Biochemist: The site on this head-tail connector protein from Methylobacteriaceae mixes aromatic and aliphatic side chains with polar groups and exposed loop backbone. How does an antibody Fv cover the greasy parts without leaving polar atoms buried and unpaired?

The target sequence: MPTPLEAFKVHMNIPAEDTADDLALQQKLEVATAWVGNIVGGPVTDTDPAPIHEACRMLAAHLFESREATLIGITAQELPFGVLDLLDPYRAWY

The starting Fv: VH: EVQLVQSGAEVKKPGESLKISCRGSGYTFTKYPIGWVRQMPGKGLEWMGIIGPKYLITRYSPSFQGQVTISADKSINTAYLQWSSLKASDTAMYYCARYEYDDEYLSYSLAYWGQGTLVTVSS VL: DIQMTQSPSSLSASVGDRVTITCRASQSISSFLNWYQQKPGKTPKLLIYAASNLQSGVPSRFSGSGSGTDFTLTISSLQPEDFATYYCQQDFLVPYWSFGQGTKVEIK

Structural biologist: It has to match both shape and hydrogen bonding. All the structures and binding outcomes here are predicted, and none is measured. Numbering runs sequentially along each chain, not by an antibody scheme. Binder residues carry VH or VL, and the rest are the target's. Each variant is compared with the parent sequence, the best design up to that point.

Biochemist: Does the VH L106Y variant show enhanced affinity over the parent sequence?

Structural biologist: No, predicted affinity is diminished. VH Leu106, in CDR-H3, lies against Trp35, Ile74, Thr75, Ala76 and Leu79, and its backbone hydrogen-bonds to Trp35. Tyrosine yields no reliable binding geometry. Its hydroxyl may suit these largely nonpolar surroundings poorly, but that is an inference.

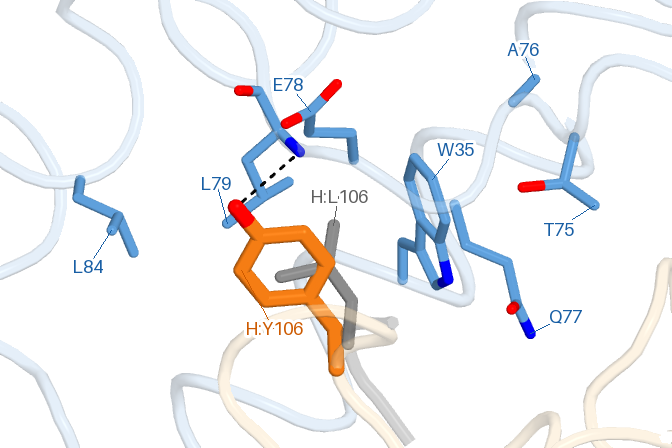
VH L106Y near Trp35, Thr75, Ala76 and Leu79, with the old side chain gray, the new one orange and target residues blue. Dashes in these pictures mark polar contacts in a single prediction; the text counts only contacts that most of the models share.

Biochemist: Does VH Y108F cost us anything in binding?

Structural biologist: No, it gains predicted binding and joins the parent sequence. VH Tyr108, also in CDR-H3, hydrogen-bonds to the Asn38 backbone and touches Asn38, Trp93 and Tyr94. Phenylalanine keeps only Trp93, and VH Leu106 loses Ile74. These losses don't explain a gain, though a ring without a hydroxyl may be cheaper to bury.

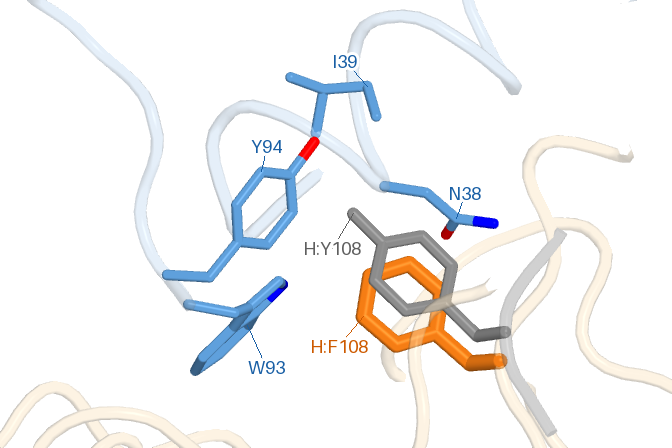
VH Y108F with Asn38, Ile39, Trp93 and Tyr94.

Biochemist: Is VL L93N an upgrade?

Structural biologist: No, it's a steep predicted downgrade. VL Leu93, in CDR-L3, rests on Ala34, whereas the asparagine variant has no dependable placement on the target. An amide is probably a poor substitute for hydrocarbon beside that methyl group.

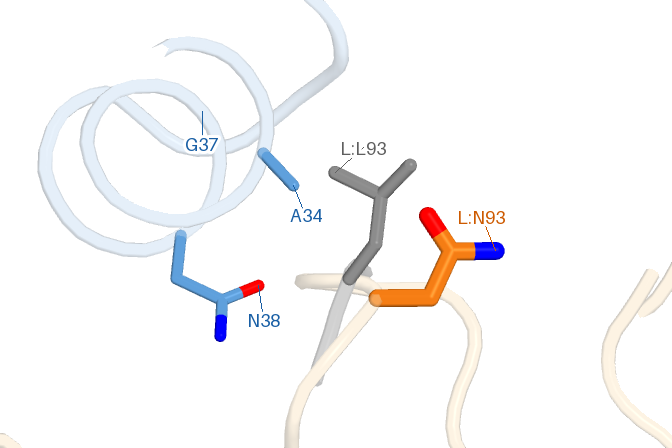
VL L93N laid onto the parent's pose, near Ala34, Gly37 and Asn38.

Biochemist: Does VH Y101R enhance affinity?

Structural biologist: Yes, the modelled affinity is enhanced, and we keep it. VH Tyr101, in CDR-H3, contacts Ile39 and Tyr94. Arginine retains both, adds Trp35 and hydrogen-bonds to Tyr94. VH Phe108 also reaches Trp35, VH Leu106 trades Ala76 and Leu79 for Leu63, and VL Phe92 leaves Val31. The long side chain, able both to pack and to donate hydrogen bonds, apparently outweighs the like charge of nearby Arg91.

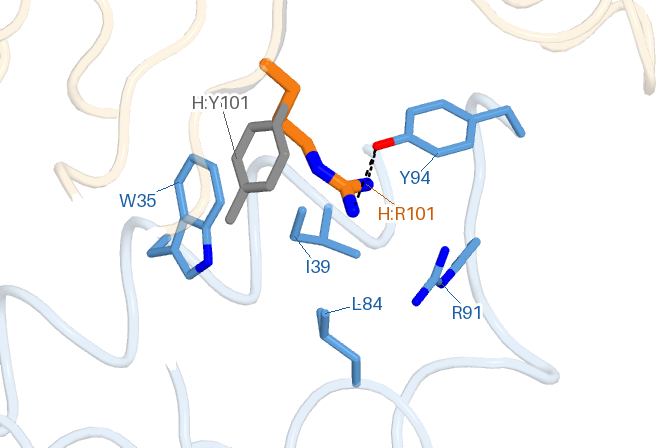
VH Y101R with Trp35, Ile39, Arg91 and Tyr94, the old binder laid onto the new pose.

Biochemist: Is there a cost to VH E104Y?

Structural biologist: No, predicted binding holds, and the parent sequence stays. VH Glu104, in CDR-H3, only grazes Ala76. Tyrosine settles against it, but that small patch seems to offer little.

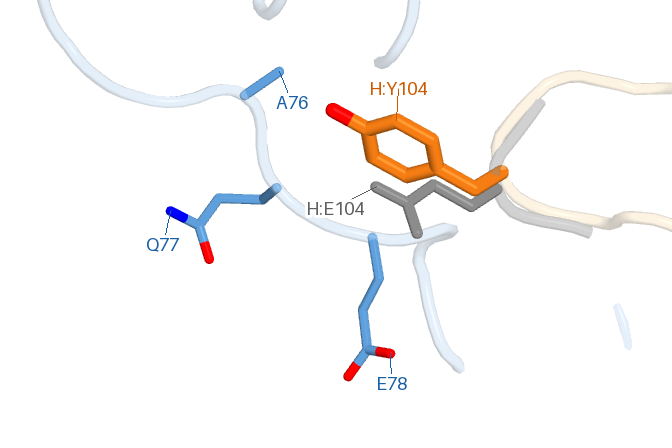
VH E104Y beside Ala76, Gln77 and Glu78.

Biochemist: Would VH D103L be an upgrade?

Structural biologist: No, it's a computed downgrade. VH Asp103, in CDR-H3, touches Leu79, while leucine finds no lasting partner. VH Arg101 and VH Phe108 also lose Trp35, and VH Leu106 loses Leu63. Aspartate may help hold the loop in a shape that presents its neighbours.

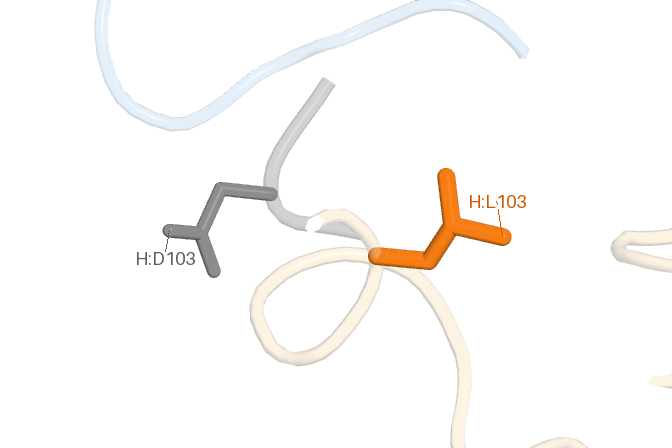
VH D103L, the old binder laid onto the new pose, with no target residue close enough to draw.

Biochemist: Does the VL F92Y variant show enhanced affinity?

Structural biologist: No, predicted affinity is comparable, so phenylalanine stays. Either ring in this CDR-L3 position sits on Ala34, and the hydroxyl appears to add nothing.

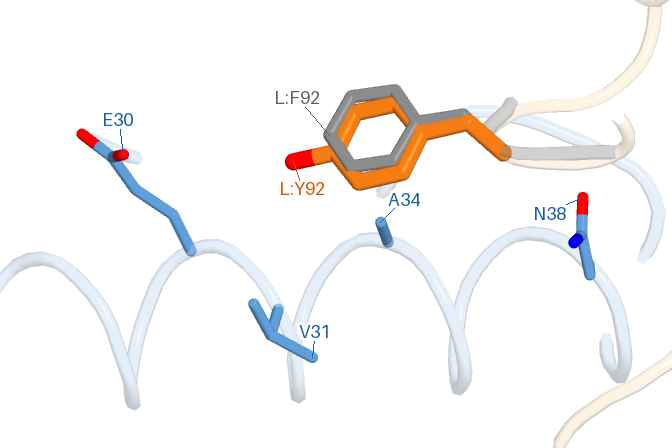
VL F92Y with Glu30, Val31, Ala34 and Asn38.

Biochemist: Does VH F108H cost us binding?

Structural biologist: Yes, some predicted binding is lost. In the current parent sequence, VH Phe108 nestles among Trp35, Asn38, Ile39 and Trp93. Histidine keeps only Asn38 and adds a hydrogen bond to Tyr94. The binder shifts, separating VH Arg101 from Trp35, VH Asp103 from Leu79 and VH Leu106 from Leu63. The new bond doesn't seem to repay the lost packing.

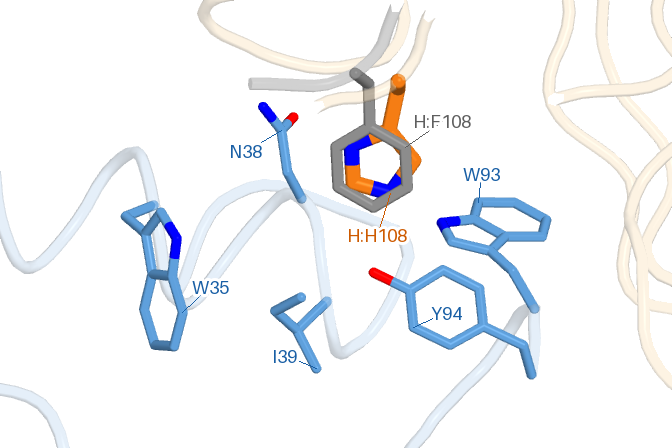
VH F108H among Trp35, Asn38, Ile39, Trp93 and Tyr94.

Biochemist: Is VH F108Q an upgrade over the parent sequence?

Structural biologist: No, it's a large downgrade in the predictions. Glutamine gives up the ring's packing and merely brushes Asn38 and Trp93, while VH Arg101 loses Trp35. With tyrosine and histidine also trailing phenylalanine, this position appears to prefer a nonpolar ring.

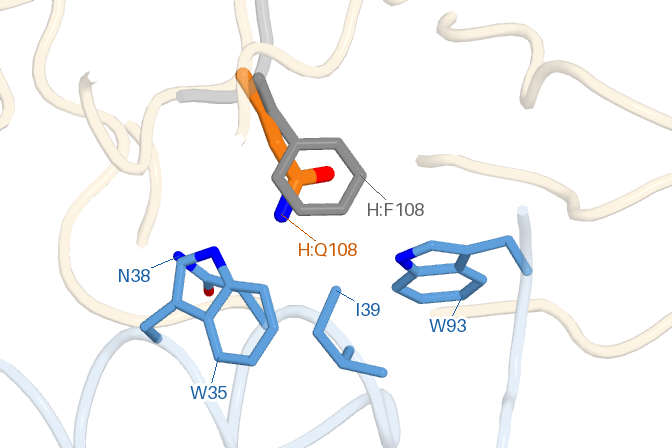
VH F108Q with Trp35, Asn38, Ile39 and Trp93.

Biochemist: Does VH I50P enhance affinity?

Structural biologist: No, expected affinity is greatly diminished. VH Ile50, in CDR-H2, supports Trp93, and with proline no convincing complex emerges. Proline removes a backbone NH and restricts the chain, so it may disturb the local fold as well as that contact.

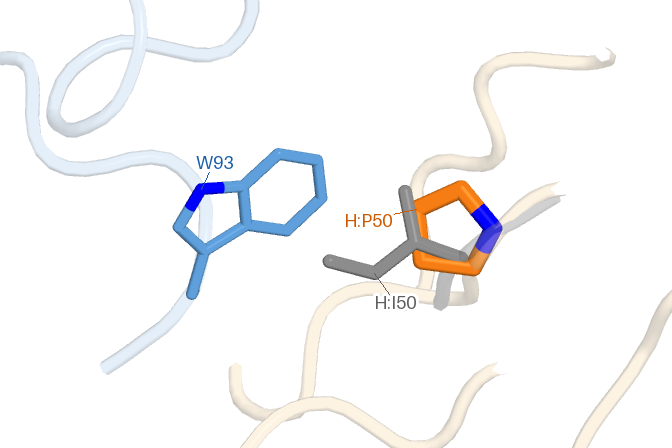
VH I50P laid onto the parent's pose, beside Trp93.

Biochemist: Do we pay anything for VL V94I?

Structural biologist: No, modelled binding holds, and we stay with valine. Both residues in this CDR-L3 position touch Gly41 and hydrogen-bond to Asn38 through their backbone. Isoleucine exchanges packing against Asn38 for Trp93, apparently an even trade.

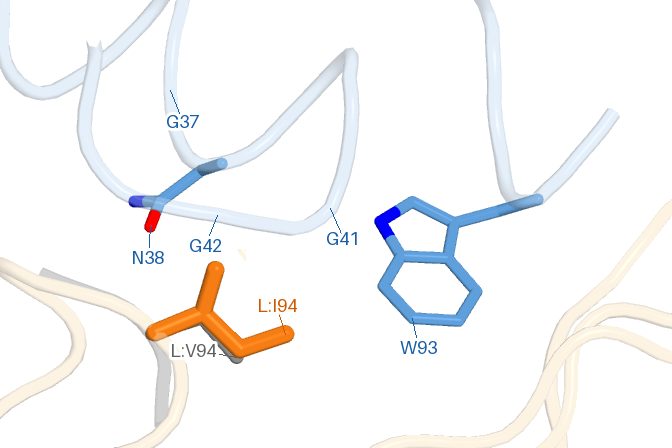
VL V94I with Gly37, Asn38, Gly41, Gly42 and Trp93.

Biochemist: Is VH P33V an upgrade?

Structural biologist: Yes, it's a predicted upgrade and enters the parent sequence. Proline and valine both meet Trp93 from CDR-H1, so the visible changes lie elsewhere. VH Lys54 gains Tyr94, and VH Arg101 swaps packing on Tyr94 for a hydrogen bond to its backbone. Removing proline's constraint may let the loops settle around the target's C-terminus.

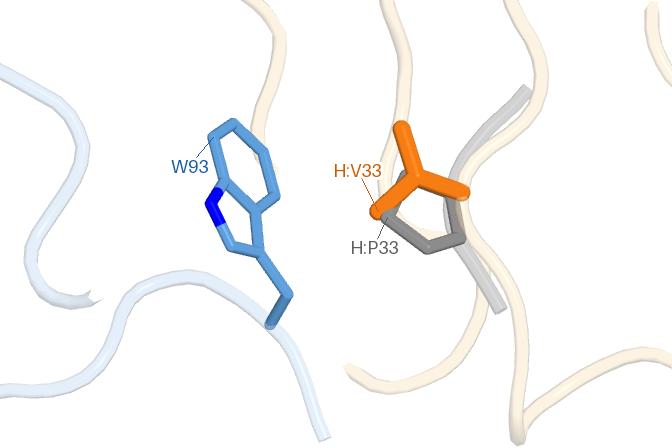
VH P33V beside Trp93.

Biochemist: Does the VL N53S variant have enhanced affinity?

Structural biologist: No, computed affinity is comparable, and asparagine stays. Neither residue engages the target consistently from this CDR-L2 position. Around Tyr94, VH Val33 and VH Arg101 gain packing, while the VH Lys31 contact and the arginine's hydrogen bond go, with no evident net effect.

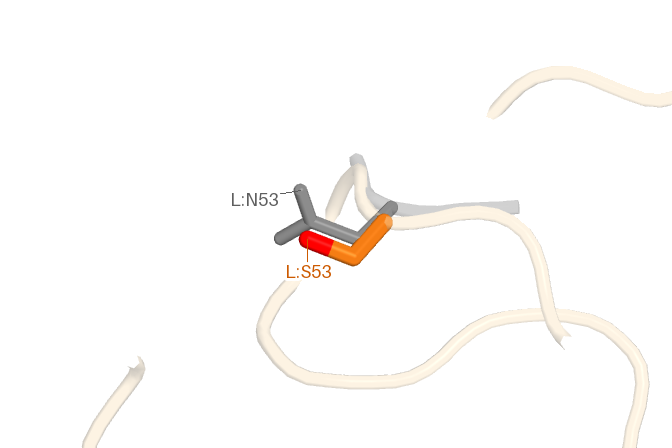
VL N53S, with no target residue close enough to draw.

Biochemist: Does VL F92Y cost anything now that the parent sequence has VH Val33?

Structural biologist: No, predicted binding holds again. Both rings still lean on Ala34, and the mutation isn't carried forward.

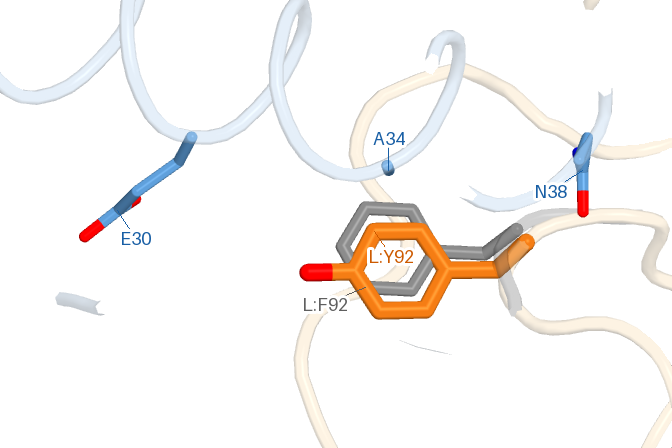
VL F92Y with Glu30, Ala34 and Asn38.

Biochemist: Is VH D103H an upgrade?

Structural biologist: No, it's a modelled downgrade. VH Asp103 now touches Trp35 as well as Leu79, and histidine holds neither. New contacts from VH Arg101 to Tyr94 and VH Glu104 to Thr75 don't compensate. Since leucine also falls short, aspartate's small size or its carboxylate probably matters.

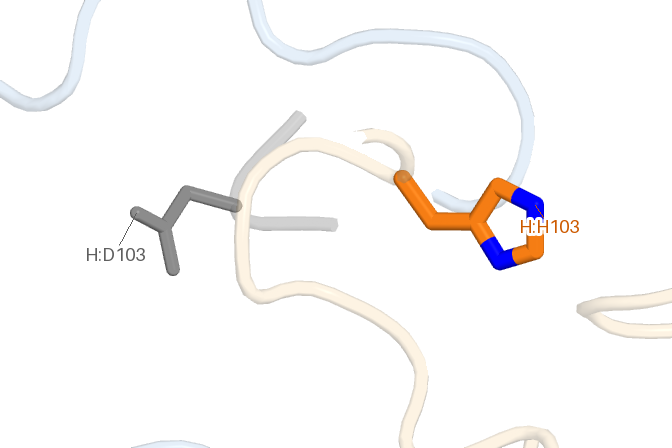
VH D103H, the old binder laid onto the new pose, with no target residue close enough to draw.

Biochemist: Does VL L93S enhance affinity?

Structural biologist: No, predicted affinity is sharply diminished. VL Leu93 lies against Pro43 in this parent sequence, and serine, like asparagine, leaves the binding geometry unresolved. Together they suggest a need for hydrophobic bulk here.

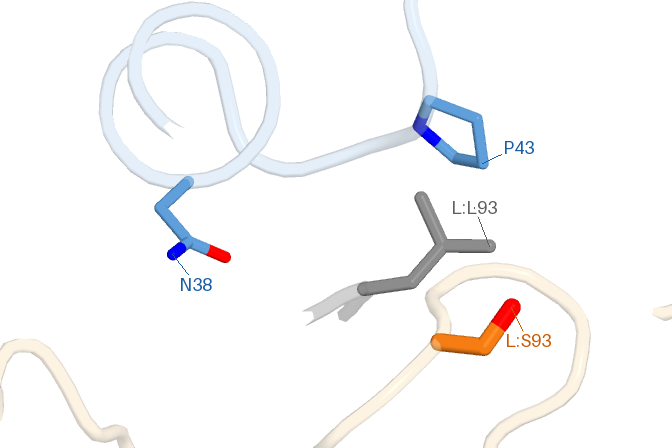
VL L93S near Asn38 and Pro43.

Biochemist: Does VH L56G/L106F cost us anything?

Structural biologist: No, it gains predicted binding, and both mutations are kept. Neither leucine nor glycine at VH position 56, in CDR-H2, makes a stable target contact. VH Leu106 touches Trp35 and Leu63, and phenylalanine extends that to Val31 and Leu59. VH Asp103 gains a hydrogen bond to Trp35. VH Val33 and VH Arg101 pack against Tyr94 while VH Lys31 leaves it, and the arginine loses both its bond to the Tyr94 backbone and its closeness to Arg91. Fuller coverage of the hydrophobic patch is a plausible cause, but the two mutations arrive together, so neither can take the credit alone.

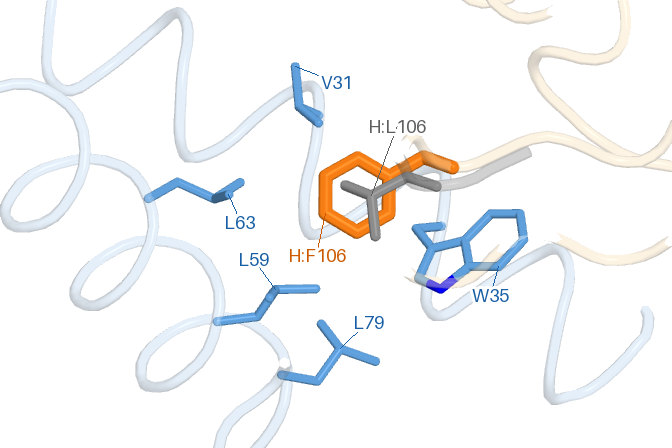
VH L106F with Val31, Trp35, Leu59, Leu63 and Leu79.

Biochemist: Is VH F106V an upgrade on that?

Structural biologist: No, it's a major predicted downgrade. Valine keeps Trp35 but loses Val31, Leu59 and Leu63. VH Arg101 parts from Trp35 and Ile39, and VH Asp103 loses its hydrogen bond, though VH Phe108 picks up Trp93. Valine seems too short for this patch. Tyrosine's poor showing, albeit in an earlier background, suggests that the bulk also needs to be nonpolar.

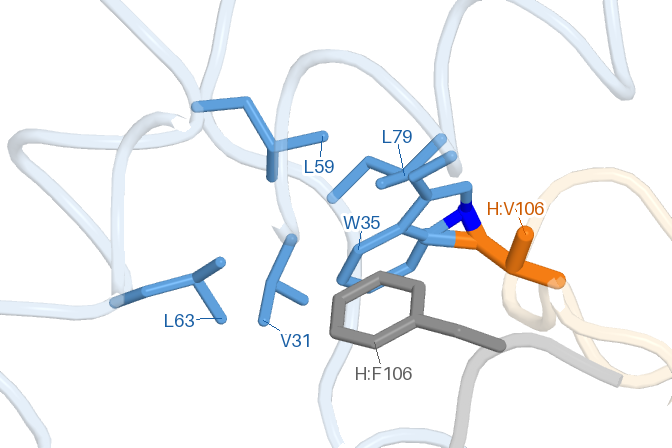
VH F106V with Val31, Trp35, Leu59, Leu63 and Leu79.

Biochemist: Which design is best overall?

Structural biologist: The one with VH P33V/L56G/Y101R/L106F/Y108F and an unchanged VL. It is predicted to bind far better than the starting Fv, with a confidently modelled interface.

Its sequence: VH: EVQLVQSGAEVKKPGESLKISCRGSGYTFTKYVIGWVRQMPGKGLEWMGIIGPKYGITRYSPSFQGQVTISADKSINTAYLQWSSLKASDTAMYYCARYERDDEYFSFSLAYWGQGTLVTVSS VL: DIQMTQSPSSLSASVGDRVTITCRASQSISSFLNWYQQKPGKTPKLLIYAASNLQSGVPSRFSGSGSGTDFTLTISSLQPEDFATYYCQQDFLVPYWSFGQGTKVEIK

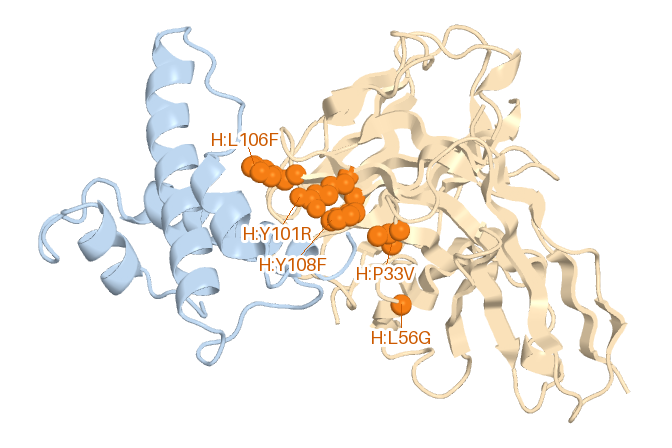
The whole final complex, target pale blue and binder pale orange, with side chains that differ from the start as orange spheres.

Biochemist: So what does this target want from a binder?

Structural biologist: The predictions favor nonpolar rings around Trp35, with VH Phe106 reaching Val31, Leu59 and Leu63, and VH Phe108 lying against Trp35 and Asn38. They favor the long VH Arg101 across Trp35, Ile39 and Tyr94, and the short VH Asp103 hydrogen-bonded to Trp35. Trp93 is covered by aliphatic VH Val33, VH Ile50 and VH Ile57, together with VH Tyr55 and VH Arg59. On the other chain, hydrophobic VL Leu93 spans Ala34 and Pro43, while VL Trp97 and the CDR-L3 backbone hydrogen-bond to Asn38.

The substitutions at VH 104 and at VL 53, 92 and 94 make little predicted difference. The predictions argue against small polar residues at VL 93, polar ones at VH 108, valine or tyrosine at VH 106, leucine or histidine at VH 103, and proline at VH 50.